Nanobody substitutions against a Nitrosomonas phosphopantetheine-binding protein

The target is a phosphopantetheine-binding protein from Nitrosomonas sp., or possibly one domain of it: GKVDRKALPEPDMDAQCADRYVAPRTETEKKIAAIWADVLKLDKVGIYDNFFQLGGHSLLVMQIVSRIQAKFQTKLAVRTVFEAATVEALSKAVDIAQWAEKNDQFEIYHTEMDYEDIAI

The starting nanobody, numbered sequentially rather than by an antibody scheme, is: QVQLVESGGGLVQPGGRLRLSCAASGFTFPILSMQWYRQSPGTERELVAAIIIIQGWIDYGDSVKGRFTISRDNAKTTVYLEMNSLKPEDTATYYCSAMDDEGEYWGRGTQVTVSS

The predicted pose of the binder on its target:
Amino acid sequence: GKVDRKALPEPDMDAQCADRYVAPRTETEKKIAAIWADVLKLDKVGIYDNFFQLGGHSLLVMQIVSRIQAKFQTKLAVRTVFEAATVEALSKAVDIAQWAEKNDQFEIYHTEMDYEDIAI
Amino acid sequence: QVQLVESGGGLVQPGGRLRLSCAASGFTFPILSMQWYRQSPGTERELVAAIIIIQGWIDYGDSVKGRFTISRDNAKTTVYLEMNSLKPEDTATYYCSAMDDEGEYWGRGTQVTVSS
Repeated sequence: GKVDRKALPEPDMDAQCADRYVAPRTETEKKIAAIWADVLKLDKVGIYDNFFQLGGHSLLVMQIVSRIQAKFQTKLAVRTVFEAATVEALSKAVDIAQWAEKNDQFEIYHTEMDYEDIAI
Repeated sequence: QVQLVESGGGLVQPGGRLRLSCAASGFTFPILSMQWYRQSPGTERELVAAIIIIQGWIDYGDSVKGRFTISRDNAKTTVYLEMNSLKPEDTATYYCSAMDDEGEYWGRGTQVTVSS
């Protein structure tokens, strides 16, 4: 989007230049949007902006995966970035992955017999 | 084993044209994207063109928009780069890349030299 070229280096109202900018609302969205902005060299990223339409490509996908895995301490498949190519969609996928990892670890250590009960 | 084989590079005069090909084989996971990068001595590798297969998206580096066209063979895992109106600045090693669930794979590159 457009940035105030004569102003101080500070956040500005360039949201008017991005016709569908929606700011991150959850902590996961905020963190992922910040990672994308840094990797893509953008001032900000809205949660419905598409990574590849913002200029993302394969080398940047690898950086995204690496940073998200480190930040959230969870595994993230490369395919997930392609399938969930907005901050909003990727944030949901990361939240689900974290939840699934904790439940798998919990069921392994506490009880095998309650696995189906947890799914209900 | 994964292989990416580029072909079609060579020496061409300014204003000329070339068609690069990249055949991918040996992938056990679906290919998510295929792309062309280029690198001149002393520079960083730069994106030339990409097909994001799962998204149906095609993108080009700013310096080649309108001159280069990426496409792929729907029946084969082969991607092409049609290069028109070639300039001396396009002189570089061109690398094919493909990405799957395991990561990114690279070809050995093909040299394109644009010189009078």

All structures and changes in binding described here are computational predictions, not experimental observations.

Predicted binding of the nanobody to the target, given P30Q, rises. The CDR1 proline only grazes target R79, whereas glutamine hydrogen-bonds to it, plausibly because its longer side chain offers the arginine an acceptor. Elsewhere, binder Q55 gains a hydrogen bond to target N50 and binder L32 loses contact with target V78. This variant becomes the current lead.

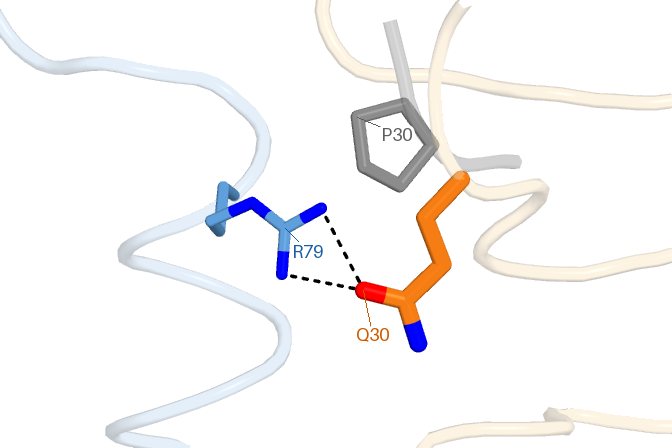
P30Q beside target R79, with the old side chain gray, the new one orange and target residues blue. These views use one predicted model apiece and draw its polar contacts as dashes; the text follows the consensus of the predictions, so the two can differ.

Variant S33N/Q55T/D101A shows a large loss in predicted affinity. In the current lead, S33 of CDR1 rests on target F82, Q55 of CDR2 hydrogen-bonds to target N50 and the F82 backbone, and D101 of CDR3 forms a salt bridge with target R79. Alanine cannot keep that bridge, but the variant has no reliable bound structure and the loss cannot be assigned to one substitution.

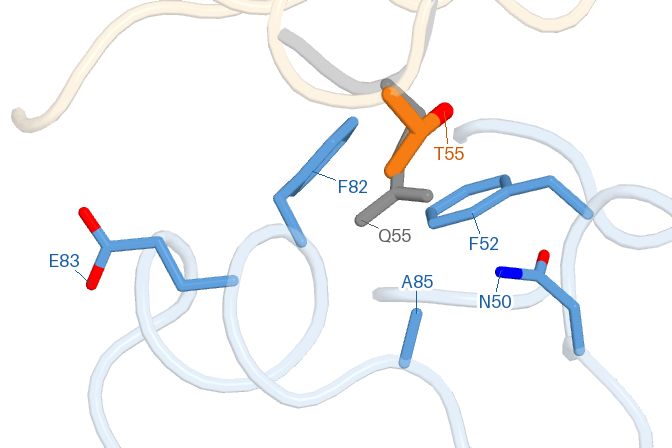
Q55T laid onto the earlier design's pose, near target N50, F52 and F82.

Following L32F, I52N and I54F, the modelled complex is much less stable. Beforehand, L32 of CDR1 lies against target R79 and F82, while in CDR2 I52 touches target F52 and F82 and I54 touches target F82 and E83. A polar amide between aromatic rings, or extra bulk around them, could be responsible, though the variant's placement is too uncertain to tell.

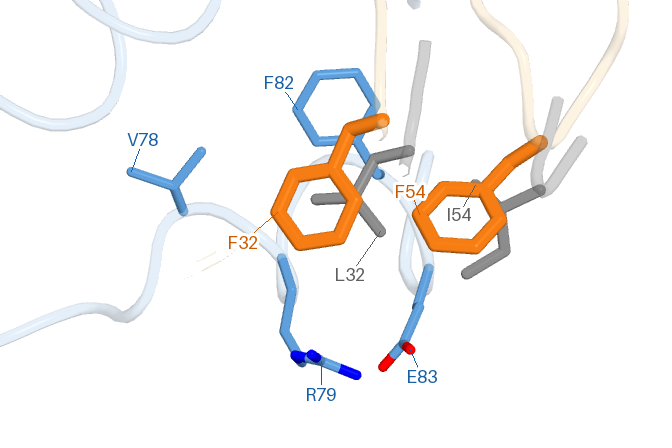
L32F and I54F with target V78, R79, F82 and E83.

For the Q55D/D59E/E104G variant, the interface is predicted to bind far worse. In the current lead, Q55 makes its hydrogen bonds, D59 of CDR2 hardly reaches the target, and E104 of CDR3 hydrogen-bonds to target S58. Aspartate lacks glutamine's reach and donor group, and glycine has no side chain. Either might matter, but no dependable new contacts are available.

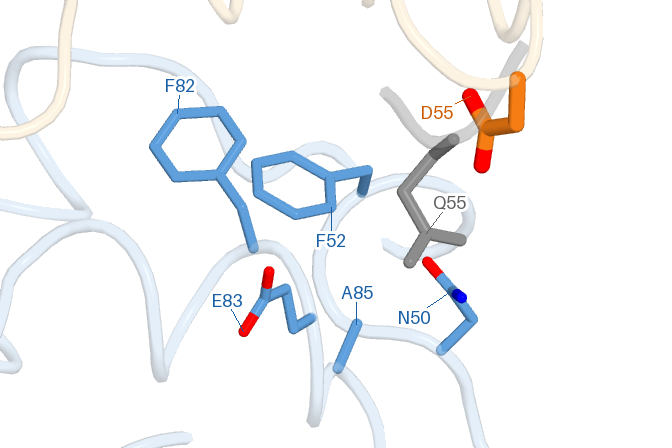
Q55D superimposed on the earlier design's pose, near target N50, F52 and F82.

After Q30E, L32Y and W57F, the computed affinity is much lower. Binder E30 loses the hydrogen bond to target R79, despite its complementary charge. In CDR2, F57 still lies against target F52 and Q53 and adds N50, but lacks tryptophan's hydrogen bond to the F52 backbone. Binder Y32 gains contact with target V78, while binder I54 leaves target E83. The added packing apparently fails to make up for what is lost.

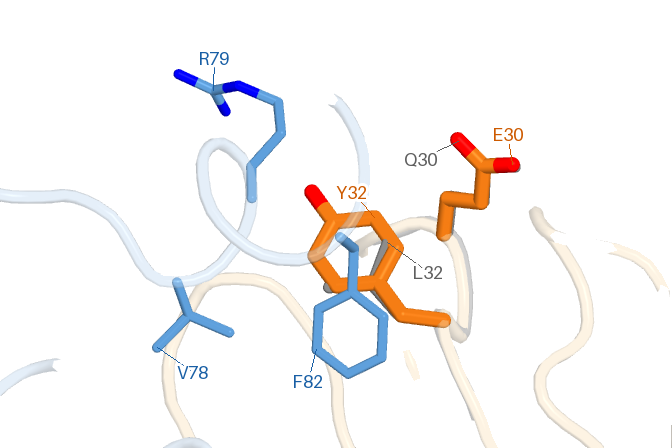
L32Y and Q30E with target V78, R79 and F82.

Given L32F alone, predicted binding drops sharply. Leucine sits against target R79 and F82, and with phenylalanine there the nanobody cannot be placed reliably. The larger ring seems poorly tolerated in this sequence background, for reasons the contacts do not reveal.

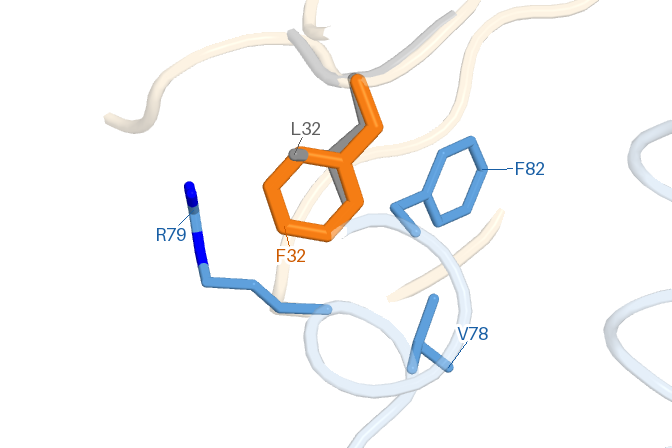
L32F laid onto the earlier design's pose, beside target V78, R79 and F82.

Variant L32D comes out with a large loss in computed affinity. Aspartate might seem a natural partner for target R79, but it removes the nonpolar surface that leucine presents to that residue and to target F82. This is a plausible cost, although no trustworthy structure of the variant supports it.

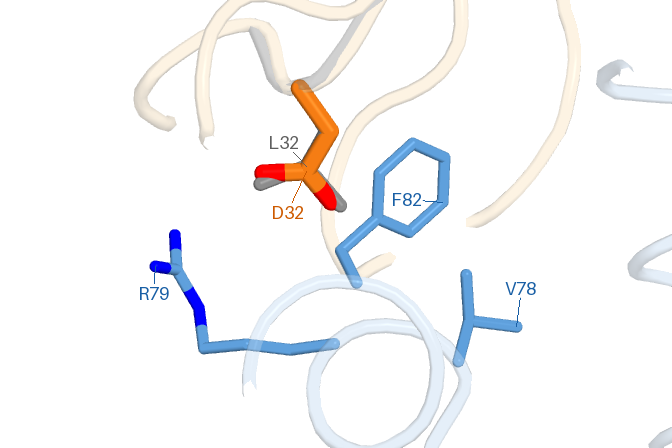
L32D overlaid on the earlier design's pose, beside target V78, R79 and F82.

Following S33L, the complex is predicted to be far less stable. The binder's small serine fits against target F82, and the leucine variant finds no well-defined binding position. Space may matter more here than hydrophobicity. The current lead still carries only P30Q.

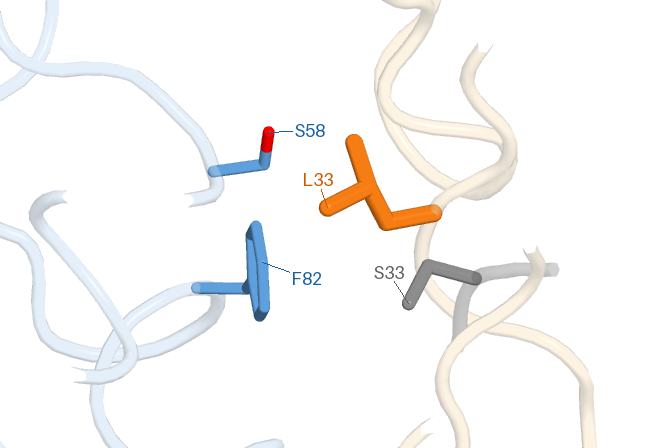
S33L with target S58 and F82.

For the L32F/Q35D/D59S variant, the modelled interface binds better. Binder F32 keeps the contacts with target R79 and F82 and extends to V78. In CDR1, D35 retains glutamine's hydrogen bond to target S58 without its packing, and binder S59 hydrogen-bonds to the backbone of target F52, which aspartate only brushed. Binder D101 loses its packing on target R79 but keeps the salt bridge. Since L32F alone fares badly, Q35D, D59S or both seem to change how the ring is accommodated. All three substitutions join P30Q in the current lead.

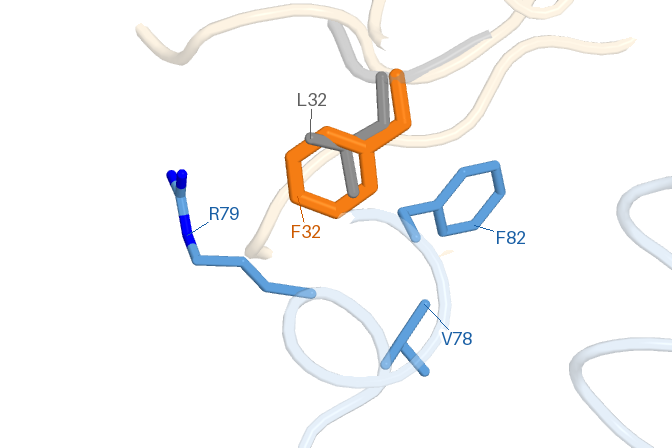
L32F with target V78, R79 and F82.

After Q30G, S33G and D101S, the expected affinity is far lower. These substitutions remove the side chains that hydrogen-bond to target R79, rest on target F82 and pair with the charge of R79, respectively. The glycines may also loosen CDR1. With no reliable bound structure, these effects cannot be separated.

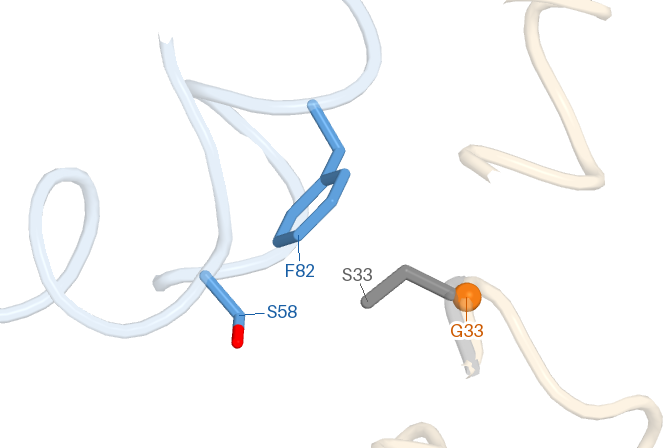
S33G laid onto the earlier design's pose, with target S58 and F82.

Modelled binding, given D35Y, drops steeply. The binder's aspartate hydrogen-bonds to target S58, and the tyrosine variant cannot be positioned with confidence. Both glutamine and aspartate make that bond, so the likely problem is fitting a bulky ring into the same space.

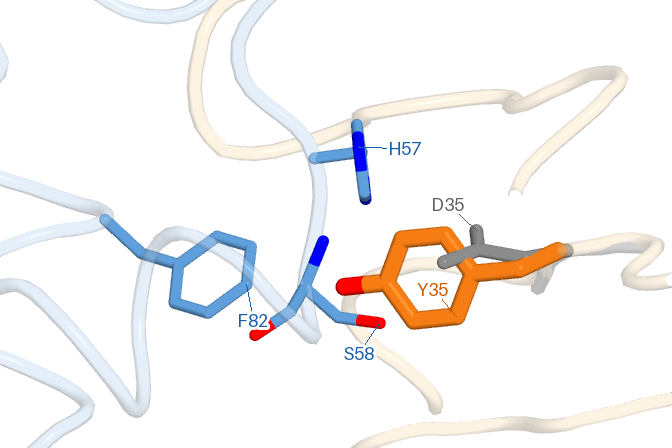
D35Y superimposed on the earlier design's pose, with target H57, S58 and F82.

Variant I52L/D101E/E104W shows a large predicted loss in affinity. Binder L52 still touches target F52 and F82, and binder E101 keeps the salt bridge to target R79. Binder W104 lies against target S58, L59 and M62, which E104 only skims in the current lead. Elsewhere, binder S33 gains a hydrogen bond to target S58 and binder W57 reaches target N50. However, the hydrogen bonds from binder Q30 to target R79 and from framework Y37 to target S58 disappear, as does the contact of binder I54 with target F82. The substitutions may fit locally while disturbing their neighbors.

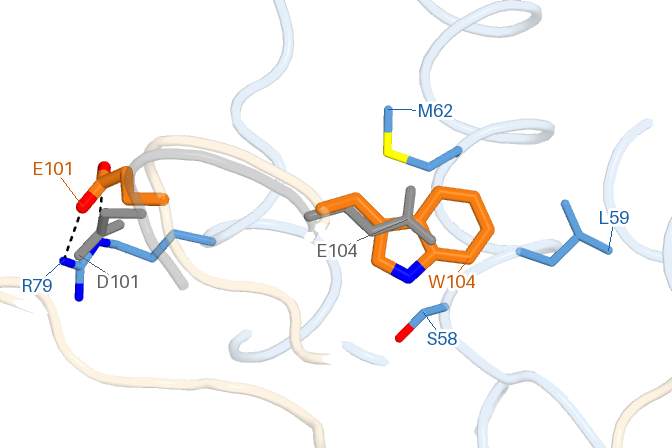
E104W and D101E with target S58, L59, M62 and R79.

Following F32M, W57F and E104T, the computed complex is less stable. Binder M32 holds on to target R79 and F82 but not V78, binder F57 again gives up the hydrogen bond to the target F52 backbone, and binder T104 makes no lasting contact. Target S58 gains a hydrogen bond from binder S33 and loses one from binder Y37. The losses at positions 32 and 57 are plausible causes, but neither is isolated.

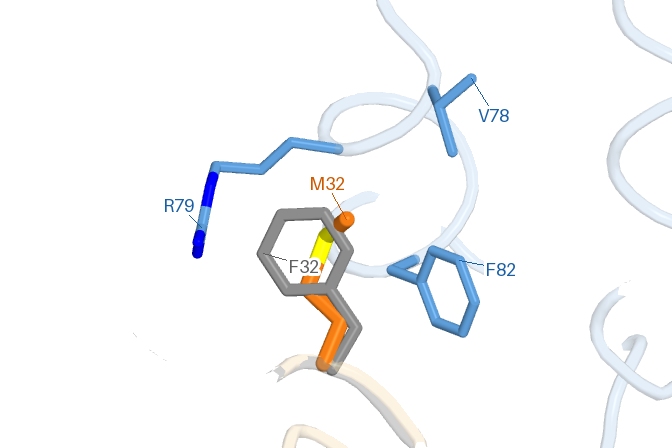
F32M with target V78, R79 and F82.

For the F32Y/I54T/Q55L variant, the interface is expected to bind worse. Binder Y32 adds a hydrogen bond to target R79 but loses V78. Binder T54 scarcely meets target F82, where isoleucine covered both F82 and E83. Binder L55 stays against target F52 but cannot hydrogen-bond to target N50 or the F82 backbone. Together, these losses probably outweigh the new bond.

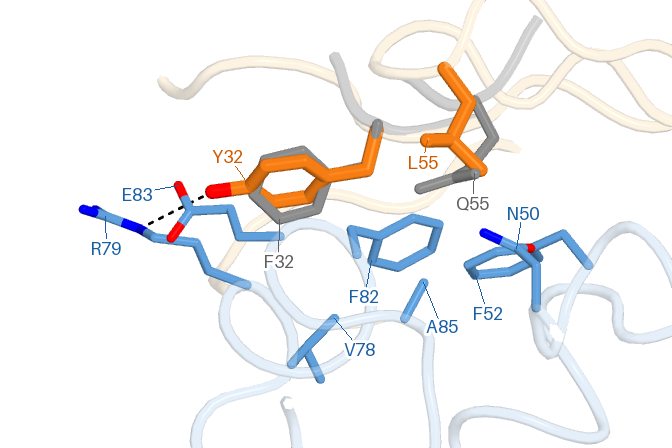
Q55L and F32Y with target N50, F52, V78, R79 and F82.

After T28S, S33M and W57F, the predicted affinity is much lower. Position 28 of CDR1 has no steady contact with either side chain. Binder M33 reaches beyond target F82 to H57 and S58, binder D35 gains a hydrogen bond to the target S58 backbone, and M99 of CDR3 picks up target V61. Against this, binder Q30 loses its bond to target R79, and binder F57 lacks the bond to the target F52 backbone. Extra contacts evidently need not mean a better fit.

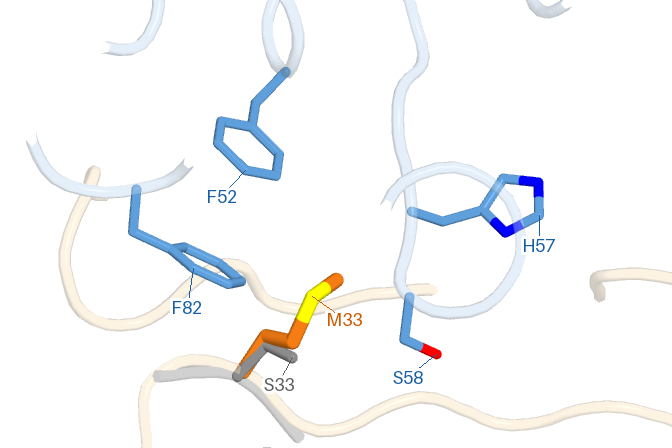
S33M with target F52, H57, S58 and F82.

Given E104F, computed binding rises. Glutamate only skims target S58, L59 and M62, whereas phenylalanine settles against them, although binder Y37 loses a hydrogen bond to S58. A nonpolar ring probably suits the leucine and methionine of this helix better than a carboxylate does. Tryptophan reached the same patch in a much poorer variant, where its larger size or the accompanying substitutions could be at fault. E104F is carried into the current lead.

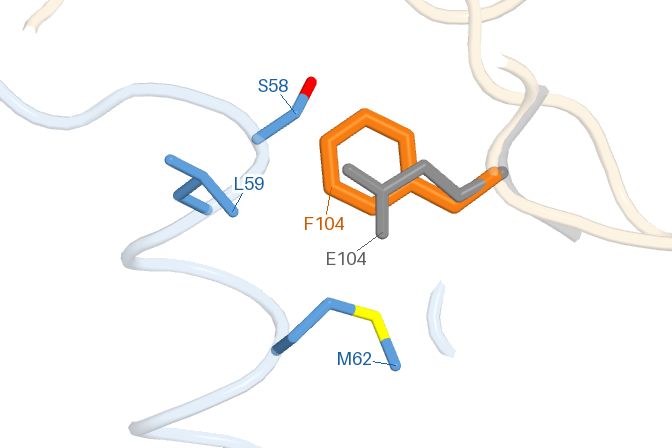
E104F with target S58, L59 and M62.

Variant D101H gives a loss in modelled affinity. The binder's aspartate forms a salt bridge with target R79, while histidine makes no persistent contact with the target. As a lone substitution, this points to the value of a negative charge beside the arginine.

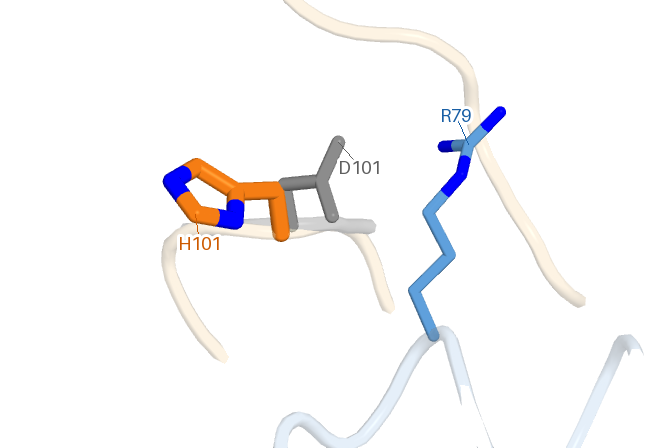
D101H with target R79.

Following F32I, the predicted complex is less stable. Isoleucine keeps the contacts with target R79 and F82 but falls short of V78. Binder S33 also leaves target F82, and binder Q55 loses its hydrogen bond to target N50 and its contact with target F52. The phenyl ring may both fill this site and help seat the neighboring residues.

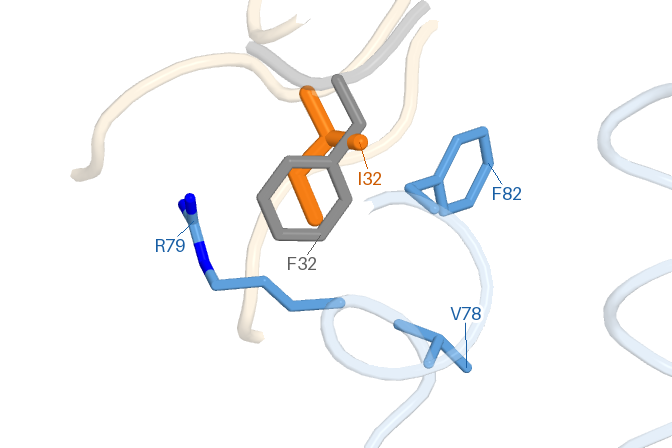
F32I with target V78, R79 and F82.

The best design overall carries P30Q, L32F, Q35D, D59S and E104F. It has a confidently modelled interface and is predicted to bind far better than the starting nanobody. Its sequence is: QVQLVESGGGLVQPGGRLRLSCAASGFTFQIFSMDWYRQSPGTERELVAAIIIIQGWISYGDSVKGRFTISRDNAKTTVYLEMNSLKPEDTATYYCSAMDDEGFYWGRGTQVTVSS

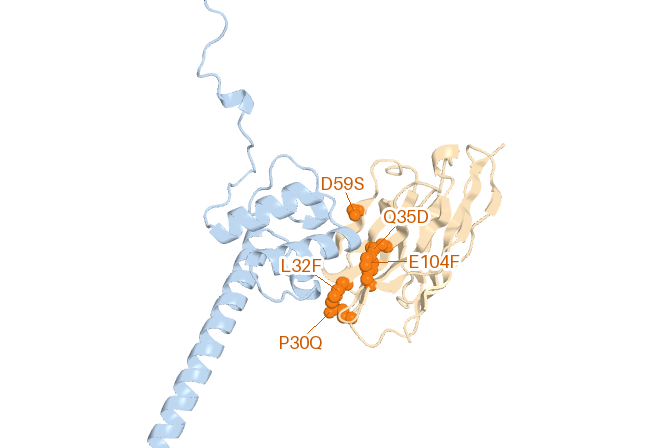
The whole final complex, with the target pale blue, the binder pale orange and the side chains that differ from the start as orange spheres.

The predictions favor a binder that covers the target's F52, V78 and F82 with nonpolar side chains, here F32, I52, I54, W57 and M99. Phenylalanine is the preferred residue at binder position 32 when Q35D and D59S are present, but fares badly without that pair. The helical patch at target L59 and M62 favors phenylalanine over glutamate at binder position 104. Framework residues Y37, L47 and W106, which are never varied, complete the cover over target H57 and L59.

Around this packing, the predictions favor specific polar partners: binder Q30 and D101 for target R79, a compact hydrogen-bonding residue such as binder D35 for target S58, binder Q55 for target N50 and the F82 backbone, and binder W57 for the target F52 backbone. Single substitutions argue against leucine in place of the small binder S33, tyrosine at 35, aspartate or isoleucine at 32, and histidine in place of the acid at 101. Variants that replace binder Q30, I52, I54, Q55 or W57 are also predicted to bind worse, though always with other substitutions present, so the case for keeping each is less direct.